# A helical minibinder against a GatB/YqeY domain protein

The starting design is a 94-residue minibinder that lays two helices against a GatB/YqeY domain-containing protein from Tissierellia.

Starting design: DEEKEEDEEELKDLVKLLVKQARRLKEAIKELSKAKKKDKKSKKKKKKKKDKKAKKKEKKVRDEIKRLLREIKYYAKNVIYLLHDIADRIRRIQ

Target: MSLKERLMDDLKTSMKEKQTLRKNTITMLRSRIKQYEVDNRLTADDDLIMQMIQKEIKERNDTLDSLKGTDRAELIKDTEEEISYLSEYLPKQMDDDELNELVSAVVAEVGATSMKDMGAVMKLAKERSESRVDAKRLSEAVKAKLGSLK

The predicted pose of the binder on its target:
């Protein structure tokens, strides 16, 4: 089953079960995909759709960062839920054990000893993660590992 | 006919979502106007040297304006995407 087909099926299910925020999230994503296909005169495959989903998640994380410390609690909660729904369509994300193993391996390969190595570690870690971890979570894991090395 | 009923229900949902995005856009524009008034008042007070607290407050207002401009762009894009989808949906119903 393609991601396009899965998105349509999940849209129908969310309508029947009255899951309004999930429905709106899928609707908005499908509208973005359609517009991209028209603009570029192509049909989006699963790889492209996954890339678009990752971009949508990044934009929502940026929104959360900008809302930190504001009184926009409902928008913050909705944005967090939207990220959760979008993440369901990505390849299986790394759990904490897998992420820690990746970061440890990259730190050892770079020969990193401190936070001054952060840039080099992040560059290689992003490449090796193959989009199975978001940039914020990866950054936090790298910071934690480098901080523990003293 | 079942397909037509689904298309009409989806069209209603698209319109509801469009209205929500437009309301958030309107709210963000209103907040931007308020933030620009704050910034303008702060600039008029520059005749006197400002302390560290006043400079920090000015930066906070400028950061708020930058955030609001990003929100306006985001909601405006969503409105555009939904309008295109609505137009496409209407063609399918015909």
């Amino acid at each position: 089953m393609s991601l396009k087909e899965r998105l349509m099926d999940d849209l129908k299910t969310s309508m029947k079960e009255k899951q309004t925020l999930r429905k709106n999230t899928i609707t908005m994503l499908r509208s973005r995909i359609k517009q991209y296909e028209v603009d570029n005169r192509l049909t989006a495959d699963d790889d492209l759709i996954m890339q678009m989903i990752q971009k949508e998640i990044k934009e929502r994380n940026d929104t959360l960062d900008s809302l930190k410390g504001t009184d926009r609690a409902e928008l913050i909660k909705d944005t967090e839920e939207e990220i959760s729904y979008l993440s369901e369509y990505l390849p299986k994300q790394m759990d904490d054990d897998e992420l820690n193993e990746l970061v440890s391996a990259v730190v050892a390969e770079v020969g990193a000893t401190s936070m001054k190595d952060m840039g080099a570690v992040m560059k290689l870690a992003k490449e090796r993660s193959e989009s199975r971890v978001d940039a914020k979570r990866l950054s936090e894991a790298v910071k934690a590992k480098l901080g523990s090395l003293k | 006919d079942e397909e037509k009923e689904e298309d009409e229900e989806e069209l209603k949902d698209l319109v509801k979502l469009l209205v929500k995005q437009a309301r958030r856009l309107k709210e963000a524009i209103k907040e931007l106007s308020k933030a620009k008034k704050k910034d303008k008042k702060s600039k008029k007070k520059k005749k006197k040297k400002k302390d560290k607290k006043a400079k920090k407050k000015e930066k906070k207002v400028r950061d708020e304006i930058k955030r609001l401009l990003r929100e306006i762009k985001y909601y405006a894009k969503n409105v555009i995407y939904l309008l295109h989808d609505i137009a496409d949906r209407i063609r399918r119903i015909q």

On the binder's first helix, Asp13, Leu14 and Leu17 face the target stretch from Lys23 to Met28. On the second, Asn78, Tyr81, Leu82, His84 and Asp85 cover target Met28 through Gln35, while Tyr74 reaches target Arg60.

Every structure and binding effect here comes from a predictive model, with nothing measured. Each variant is built on the best design so far, called the baseline, and compared with it. Replacements always refer to binder residues.

## The surface around target Met28 and its flanks

Asn78Gln/Tyr81Leu/His84Tyr alters the second helix. Binder Asn78 touches target Met28 and hydrogen-bonds to Arg32, binder Tyr81 lies across target Met28, Ser31, Arg32 and Gln35, and binder His84 hydrogen-bonds to that same Gln35. The variant is predicted to diminish binding sharply, and the model cannot place it reliably. Longer side chains at 78 and 84 may disrupt the hydrogen bonds, but their effects cannot be separated from that of Leu81.

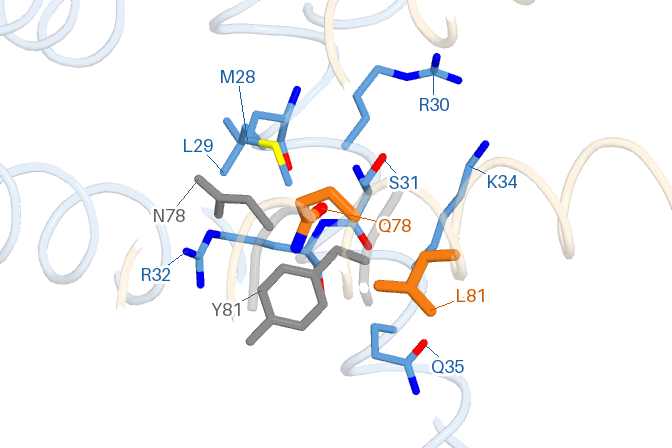
Tyr81Leu and Asn78Gln are laid onto the earlier design's pose, with old side chains gray, new ones orange and target residues, including Met28, Arg32 and Gln35, blue. Here and below, any dashes link polar atoms that lie close in one sampled model; the discussion ignores those that don't recur across predictions.

Arg24Tyr/Tyr81Gly removes the same tyrosine side chain and replaces an arginine that grazes target Leu75 and Asp78. It is inferior by the score, with no dependable binding geometry. Glycine probably leaves the surface around target Met28 uncovered and loosens the helix, though Tyr24 may also contribute.

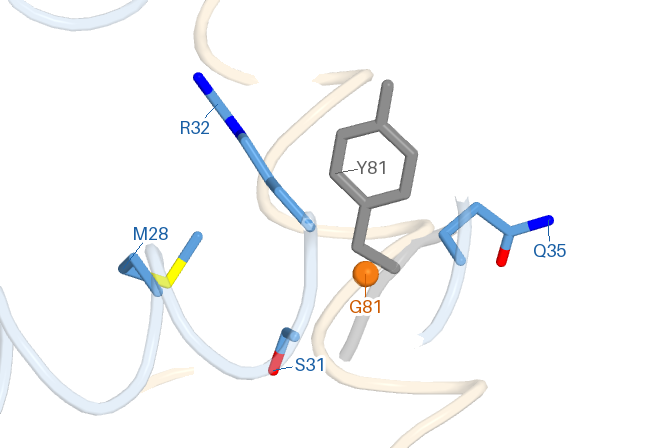
Tyr81Gly is shown with target Met28, Ser31, Arg32 and Gln35.

Ala28Thr/Lys60Met changes one residue on each binder helix, neither in lasting contact with the target. The pair is predicted to be harmless but brings no gain, so the baseline stays. Both new side chains also remain off the interface, which likely explains the tolerance.

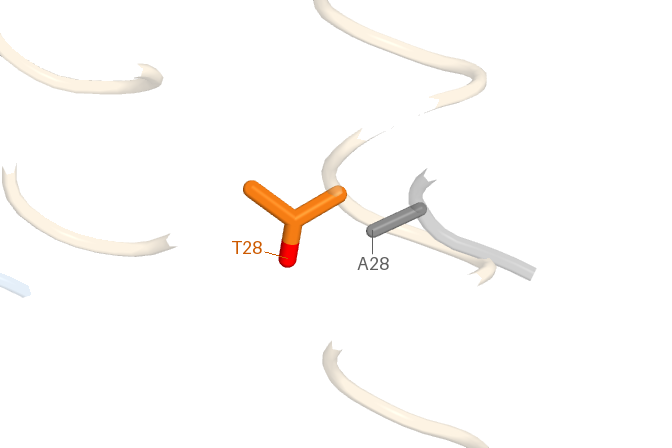
Binder Ala28Thr is shown, with no target residue near enough to draw.

In Asp13Ala/Leu17Asn/Arg70Lys, the original aspartate forms a salt bridge with target Lys23, the leucine rests against target Asn24, Thr27 and Met28, and the arginine skims target Ser66. This combination is predicted to be harmful, and its placement is uncertain. One plausible cost is putting a polar amide, which also favors helices less than leucine does, against a partly nonpolar patch.

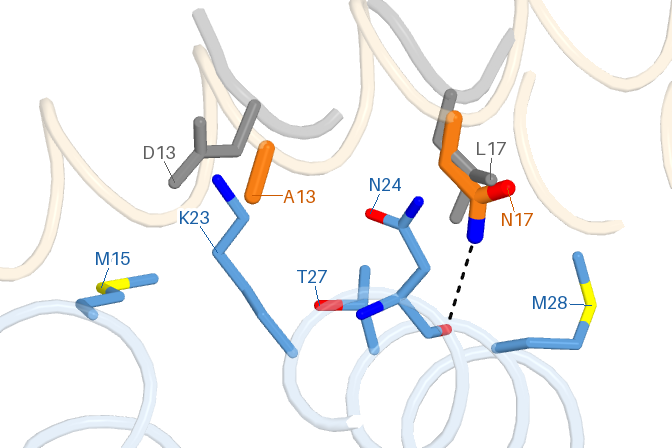
Leu17Asn and Asp13Ala appear beside target Met15, Lys23, Asn24, Thr27 and Met28.

Arg70Gln/Tyr74Phe/Tyr75Asp involves binder Tyr74, which hydrogen-bonds to target Arg60, along with binder Arg70 and Tyr75, which brush target Ser66 and Leu75 respectively. By the score it is far inferior, and no trustworthy complex emerges. Losing the Tyr74 hydroxyl could matter, as could a new charge near target Leu75.

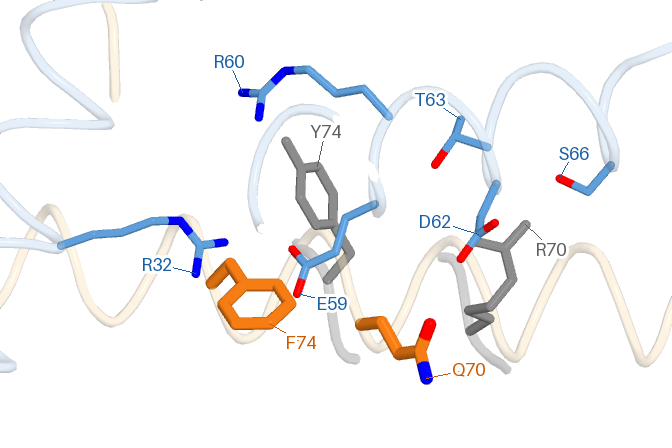
Tyr74Phe and Arg70Gln are overlaid on the earlier pose near target Arg32, Glu59, Arg60 and Ser66.

## The target helix from Lys23 to Lys34

Leu17Ala/Lys50Gly shortens the leucine that meets target Asn24, Thr27 and Met28, and changes a loop lysine outside the interface. Predicted binding is about unchanged, and the variant is not kept. Ala17 only grazes target Asn24 and Thr27. Elsewhere, binder Arg24 gains a salt bridge with target Glu82, while binder Lys16 approaches the like-charged target Lys23. The leucine's bulk appears dispensable, although gains and losses may be cancelling.

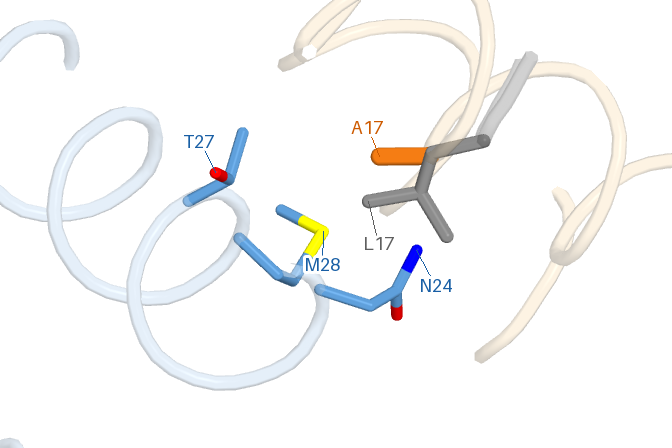
Leu17Ala is drawn against target Asn24, Thr27 and Met28.

Leu17Asn/Arg70Lys replaces that leucine again, together with the arginine at the edge of target Ser66. A large drop in binding is predicted, and the model finds no reliable arrangement. Since alanine is tolerated at 17, lost bulk alone is an unlikely cause. Asparagine's polarity or weak helix preference fits better, but it is only tested alongside Arg70Lys, so either replacement could be responsible.

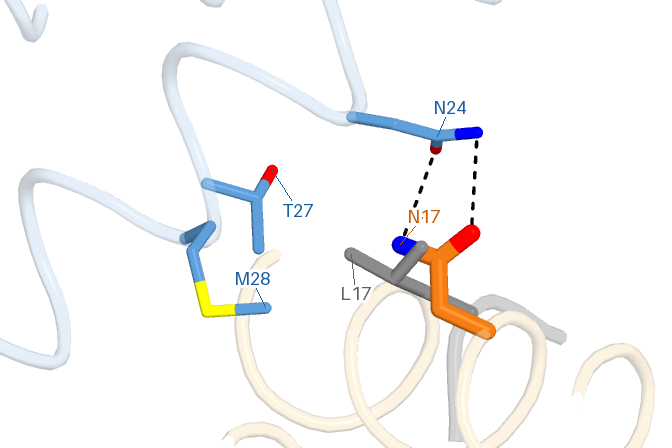
Leu17Asn is drawn against target Asn24, Thr27 and Met28.

Glu9Arg/Glu10His/Asp85Leu removes three acidic side chains. Binder Glu9 leans on target Met15, binder Glu10 lightly meets target Met8, Leu11 and Met15, and binder Asp85 hydrogen-bonds to target Ser31 and pairs with Lys34. The set is predicted to be very harmful, leaving no credible view of the new contacts. Leucine cannot make the aspartate's polar bonds, and a more positive binder may suit this lysine- and arginine-rich surface poorly.

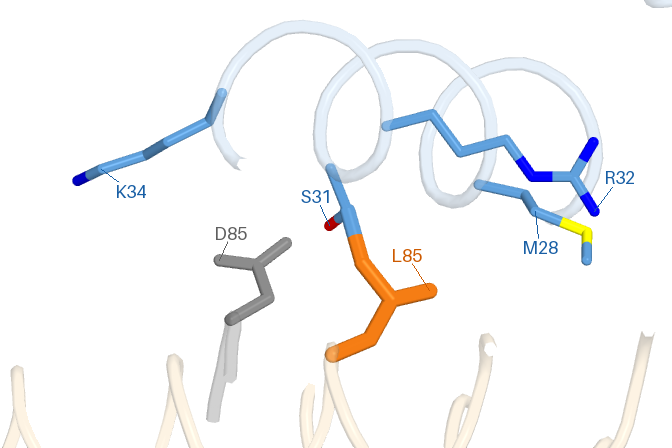
Asp85Leu is shown among target Met28, Ser31, Arg32 and Lys34.

Lys16Asp/Leu17Ala/Ala28Thr trims the leucine over target Asn24, Thr27 and Met28 and replaces two residues with no persistent target contact. It is predicted to boost binding greatly and becomes the baseline, with all three replacements carried forward.

Asp16 forms a salt bridge with target Lys23, Ala17 sits against target Thr27, and binder Thr28 stays clear. Binder Asp13 now touches and hydrogen-bonds to target Thr27, and binder Lys20 meets target Asn24, while binder His84 and Asp85 lose some packing. Leu17Ala and Ala28Thr each appear in an earlier neutral variant, which suggests a role for the charge reversal. It is never tested alone, however, and may depend on the smaller neighbor at 17.

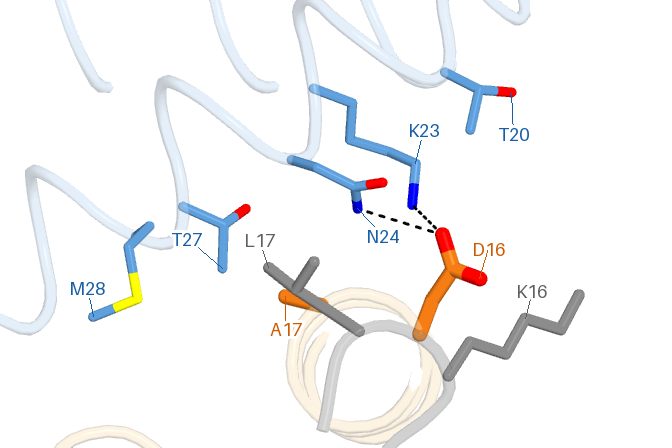
Leu17Ala and Lys16Asp appear with target Thr20, Lys23, Asn24, Thr27 and Met28.

Lys20Ile/Leu82Ser replaces a lysine that touches target Asn24 and pairs with target Asp78, plus a leucine resting on target Met28. The result is far inferior to the new baseline by the score, and its position on the target is unresolved. Loss of the salt bridge, loss of nonpolar cover for the methionine, or both could account for this.

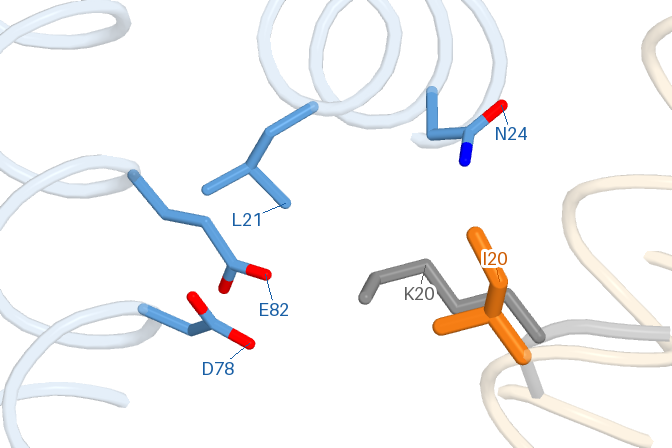
Lys20Ile is shown near target Leu21, Asn24, Asp78 and Glu82.

## Around target Ser31 and Gln35

Glu27Asp/His84Asn changes the binder's salt-bridge partner for target Arg72 and its hydrogen-bond partner for target Gln35. The pair is predicted to be helpful, and both replacements enter the baseline. Asn84 keeps the bond to Gln35, while the shorter Asp27 no longer holds a target contact. A compact amide may fit well at 84, but the contacts do not explain the gain.

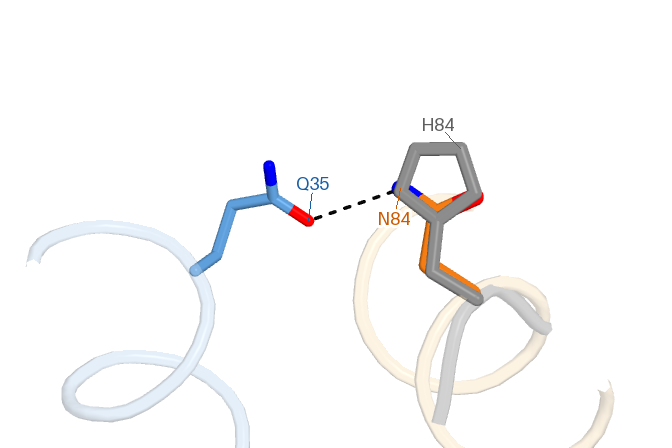
His84Asn is drawn beside target Gln35.

Ala17Gly/Gln21Lys/Asp85Ser spans both helices. The alanine contacts target Thr27, the glutamine lies against target Met28, and the aspartate bonds to target Ser31 and Lys34. Together the replacements are predicted to diminish binding severely, with no convincing docked structure. Glycine may weaken the helix, lysine adds positive charge near a basic surface, and serine cannot form the salt bridge, so several causes are possible.

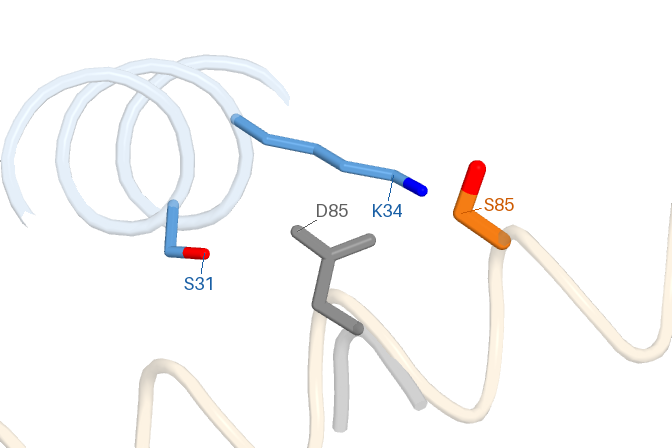
Asp85Ser is superimposed on the earlier pose next to target Ser31 and Lys34.

Leu68Ala/Tyr81Ile replaces a leucine without lasting target contact and the tyrosine that now covers target Met28, Arg32 and Gln35. This variant is superior by the score and becomes the baseline. Ile81 retains those contacts and adds target Ser31, while Ala68 stays off the interface. Binder Tyr74 gains a hydrogen bond to target Arg32, and binder Asp85 again nestles against target Ser31.

A compact nonpolar side chain at 81 may let the helix settle closer while providing cover that glycine cannot, though Ala68 could act indirectly. The earlier loss with Leu81 might reflect its different shape or its companion replacements.

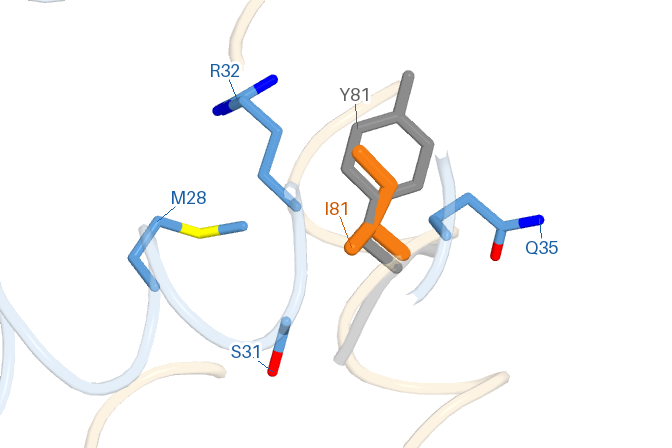
Tyr81Ile is shown with target Met28, Ser31, Arg32 and Gln35.

## Between target Met15 and Thr27

Asp13Ala/Glu31Phe/Glu64Gln removes an aspartate that touches target Met15, pairs with Lys23 and hydrogen-bonds to Thr27. Binder Glu31 only skims target Arg72, and binder Glu64 has no regular partner. The variant is about level by the score, so the baseline stands.

Ala13 still touches target Lys23 but loses the polar bonds, Phe31 lies against target Thr70 and Arg72, and Gln64 grazes target Lys68 and Thr70. Binder Leu14, Arg24 and Thr28 gain contacts with target Thr27, Asp78 and Arg72 respectively, while binder Glu71 loses its hydrogen bond to target Thr63. These changes may offset one another.

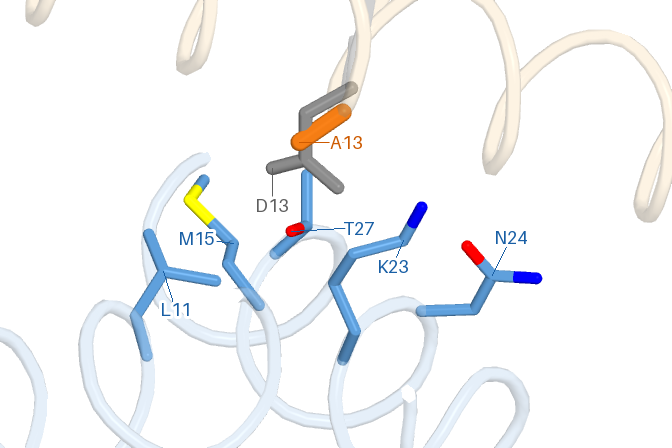
Asp13Ala appears with target Leu11, Met15, Lys23, Asn24 and Thr27.

Asp13Ala/Lys20Ala/Val79Ile removes the same aspartate, along with a lysine that contacts target Leu21 and Asn24 and pairs with target Asp78. The valine lies outside the interface. The combination is predicted to be harmless, without improvement, and is not carried forward.

Both alanines make only faint contacts, and Ile79 makes no lasting one. Binder Leu14 again meets target Thr27, binder Glu71 loses its bond to target Thr63, and binder Arg89 nears the like-charged target Arg30. The contacts do not fully explain this tolerance, but the salt bridges at 13 and 20 seem dispensable here. That shifts suspicion for the Lys20Ile/Leu82Ser result toward Ser82 or the shape of Ile20.

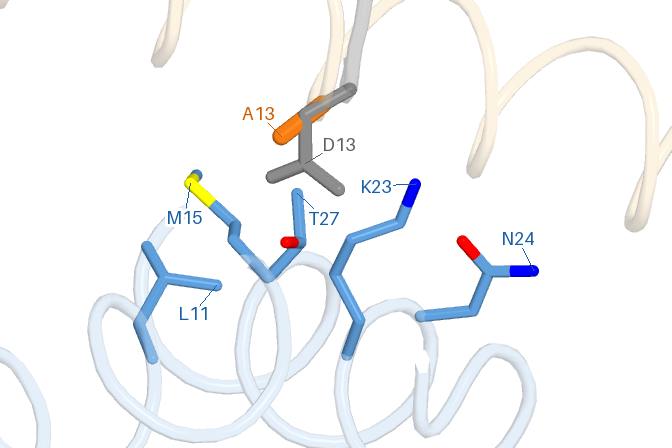
Asp13Ala is shown in this variant near target Met15, Lys23, Asn24 and Thr27.

## The whole interface

The best design overall carries Lys16Asp/Leu17Ala/Glu27Asp/Ala28Thr/Leu68Ala/Tyr81Ile/His84Asn. It is far superior to the start by the score, and its interface is modelled with confidence.

Final design: DEEKEEDEEELKDLVDALVKQARRLKDTIKELSKAKKKDKKSKKKKKKKKDKKAKKKEKKVRDEIKRALREIKYYAKNVIILLNDIADRIRRIQ

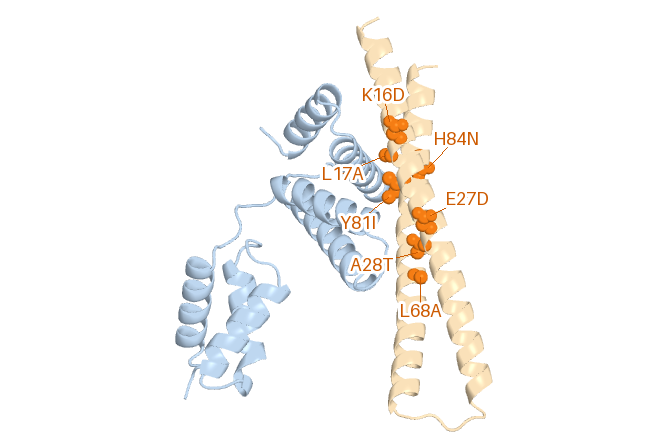
The final complex shows the target in pale blue and the binder in pale orange, with side chains that differ from the start as orange spheres.

For this target, the predictions favor compact nonpolar cover over Thr27 and Met28, supplied by binder Ala17, Ile81 and Leu82. They also favor acidic residues on either side, with binder Asp16 facing target Lys23 and binder Asp85 facing target Ser31 and Lys34. Hydrogen-bonding side chains complete the modelled interface: binder Tyr74 reaches target Arg32, Glu56 and Arg60, binder Asn78 meets target Arg32, and binder Asn84 meets target Gln35. In that setting, binder positions 13 and 20 appear to tolerate alanine.

The predictions disfavor variants with glycine at binder position 17 or 81, asparagine at 17 or serine at 82, and those that lose the hydroxyl at 74 or the carboxylate at 85. Because every variant combines replacements, each of these preferences remains an inference.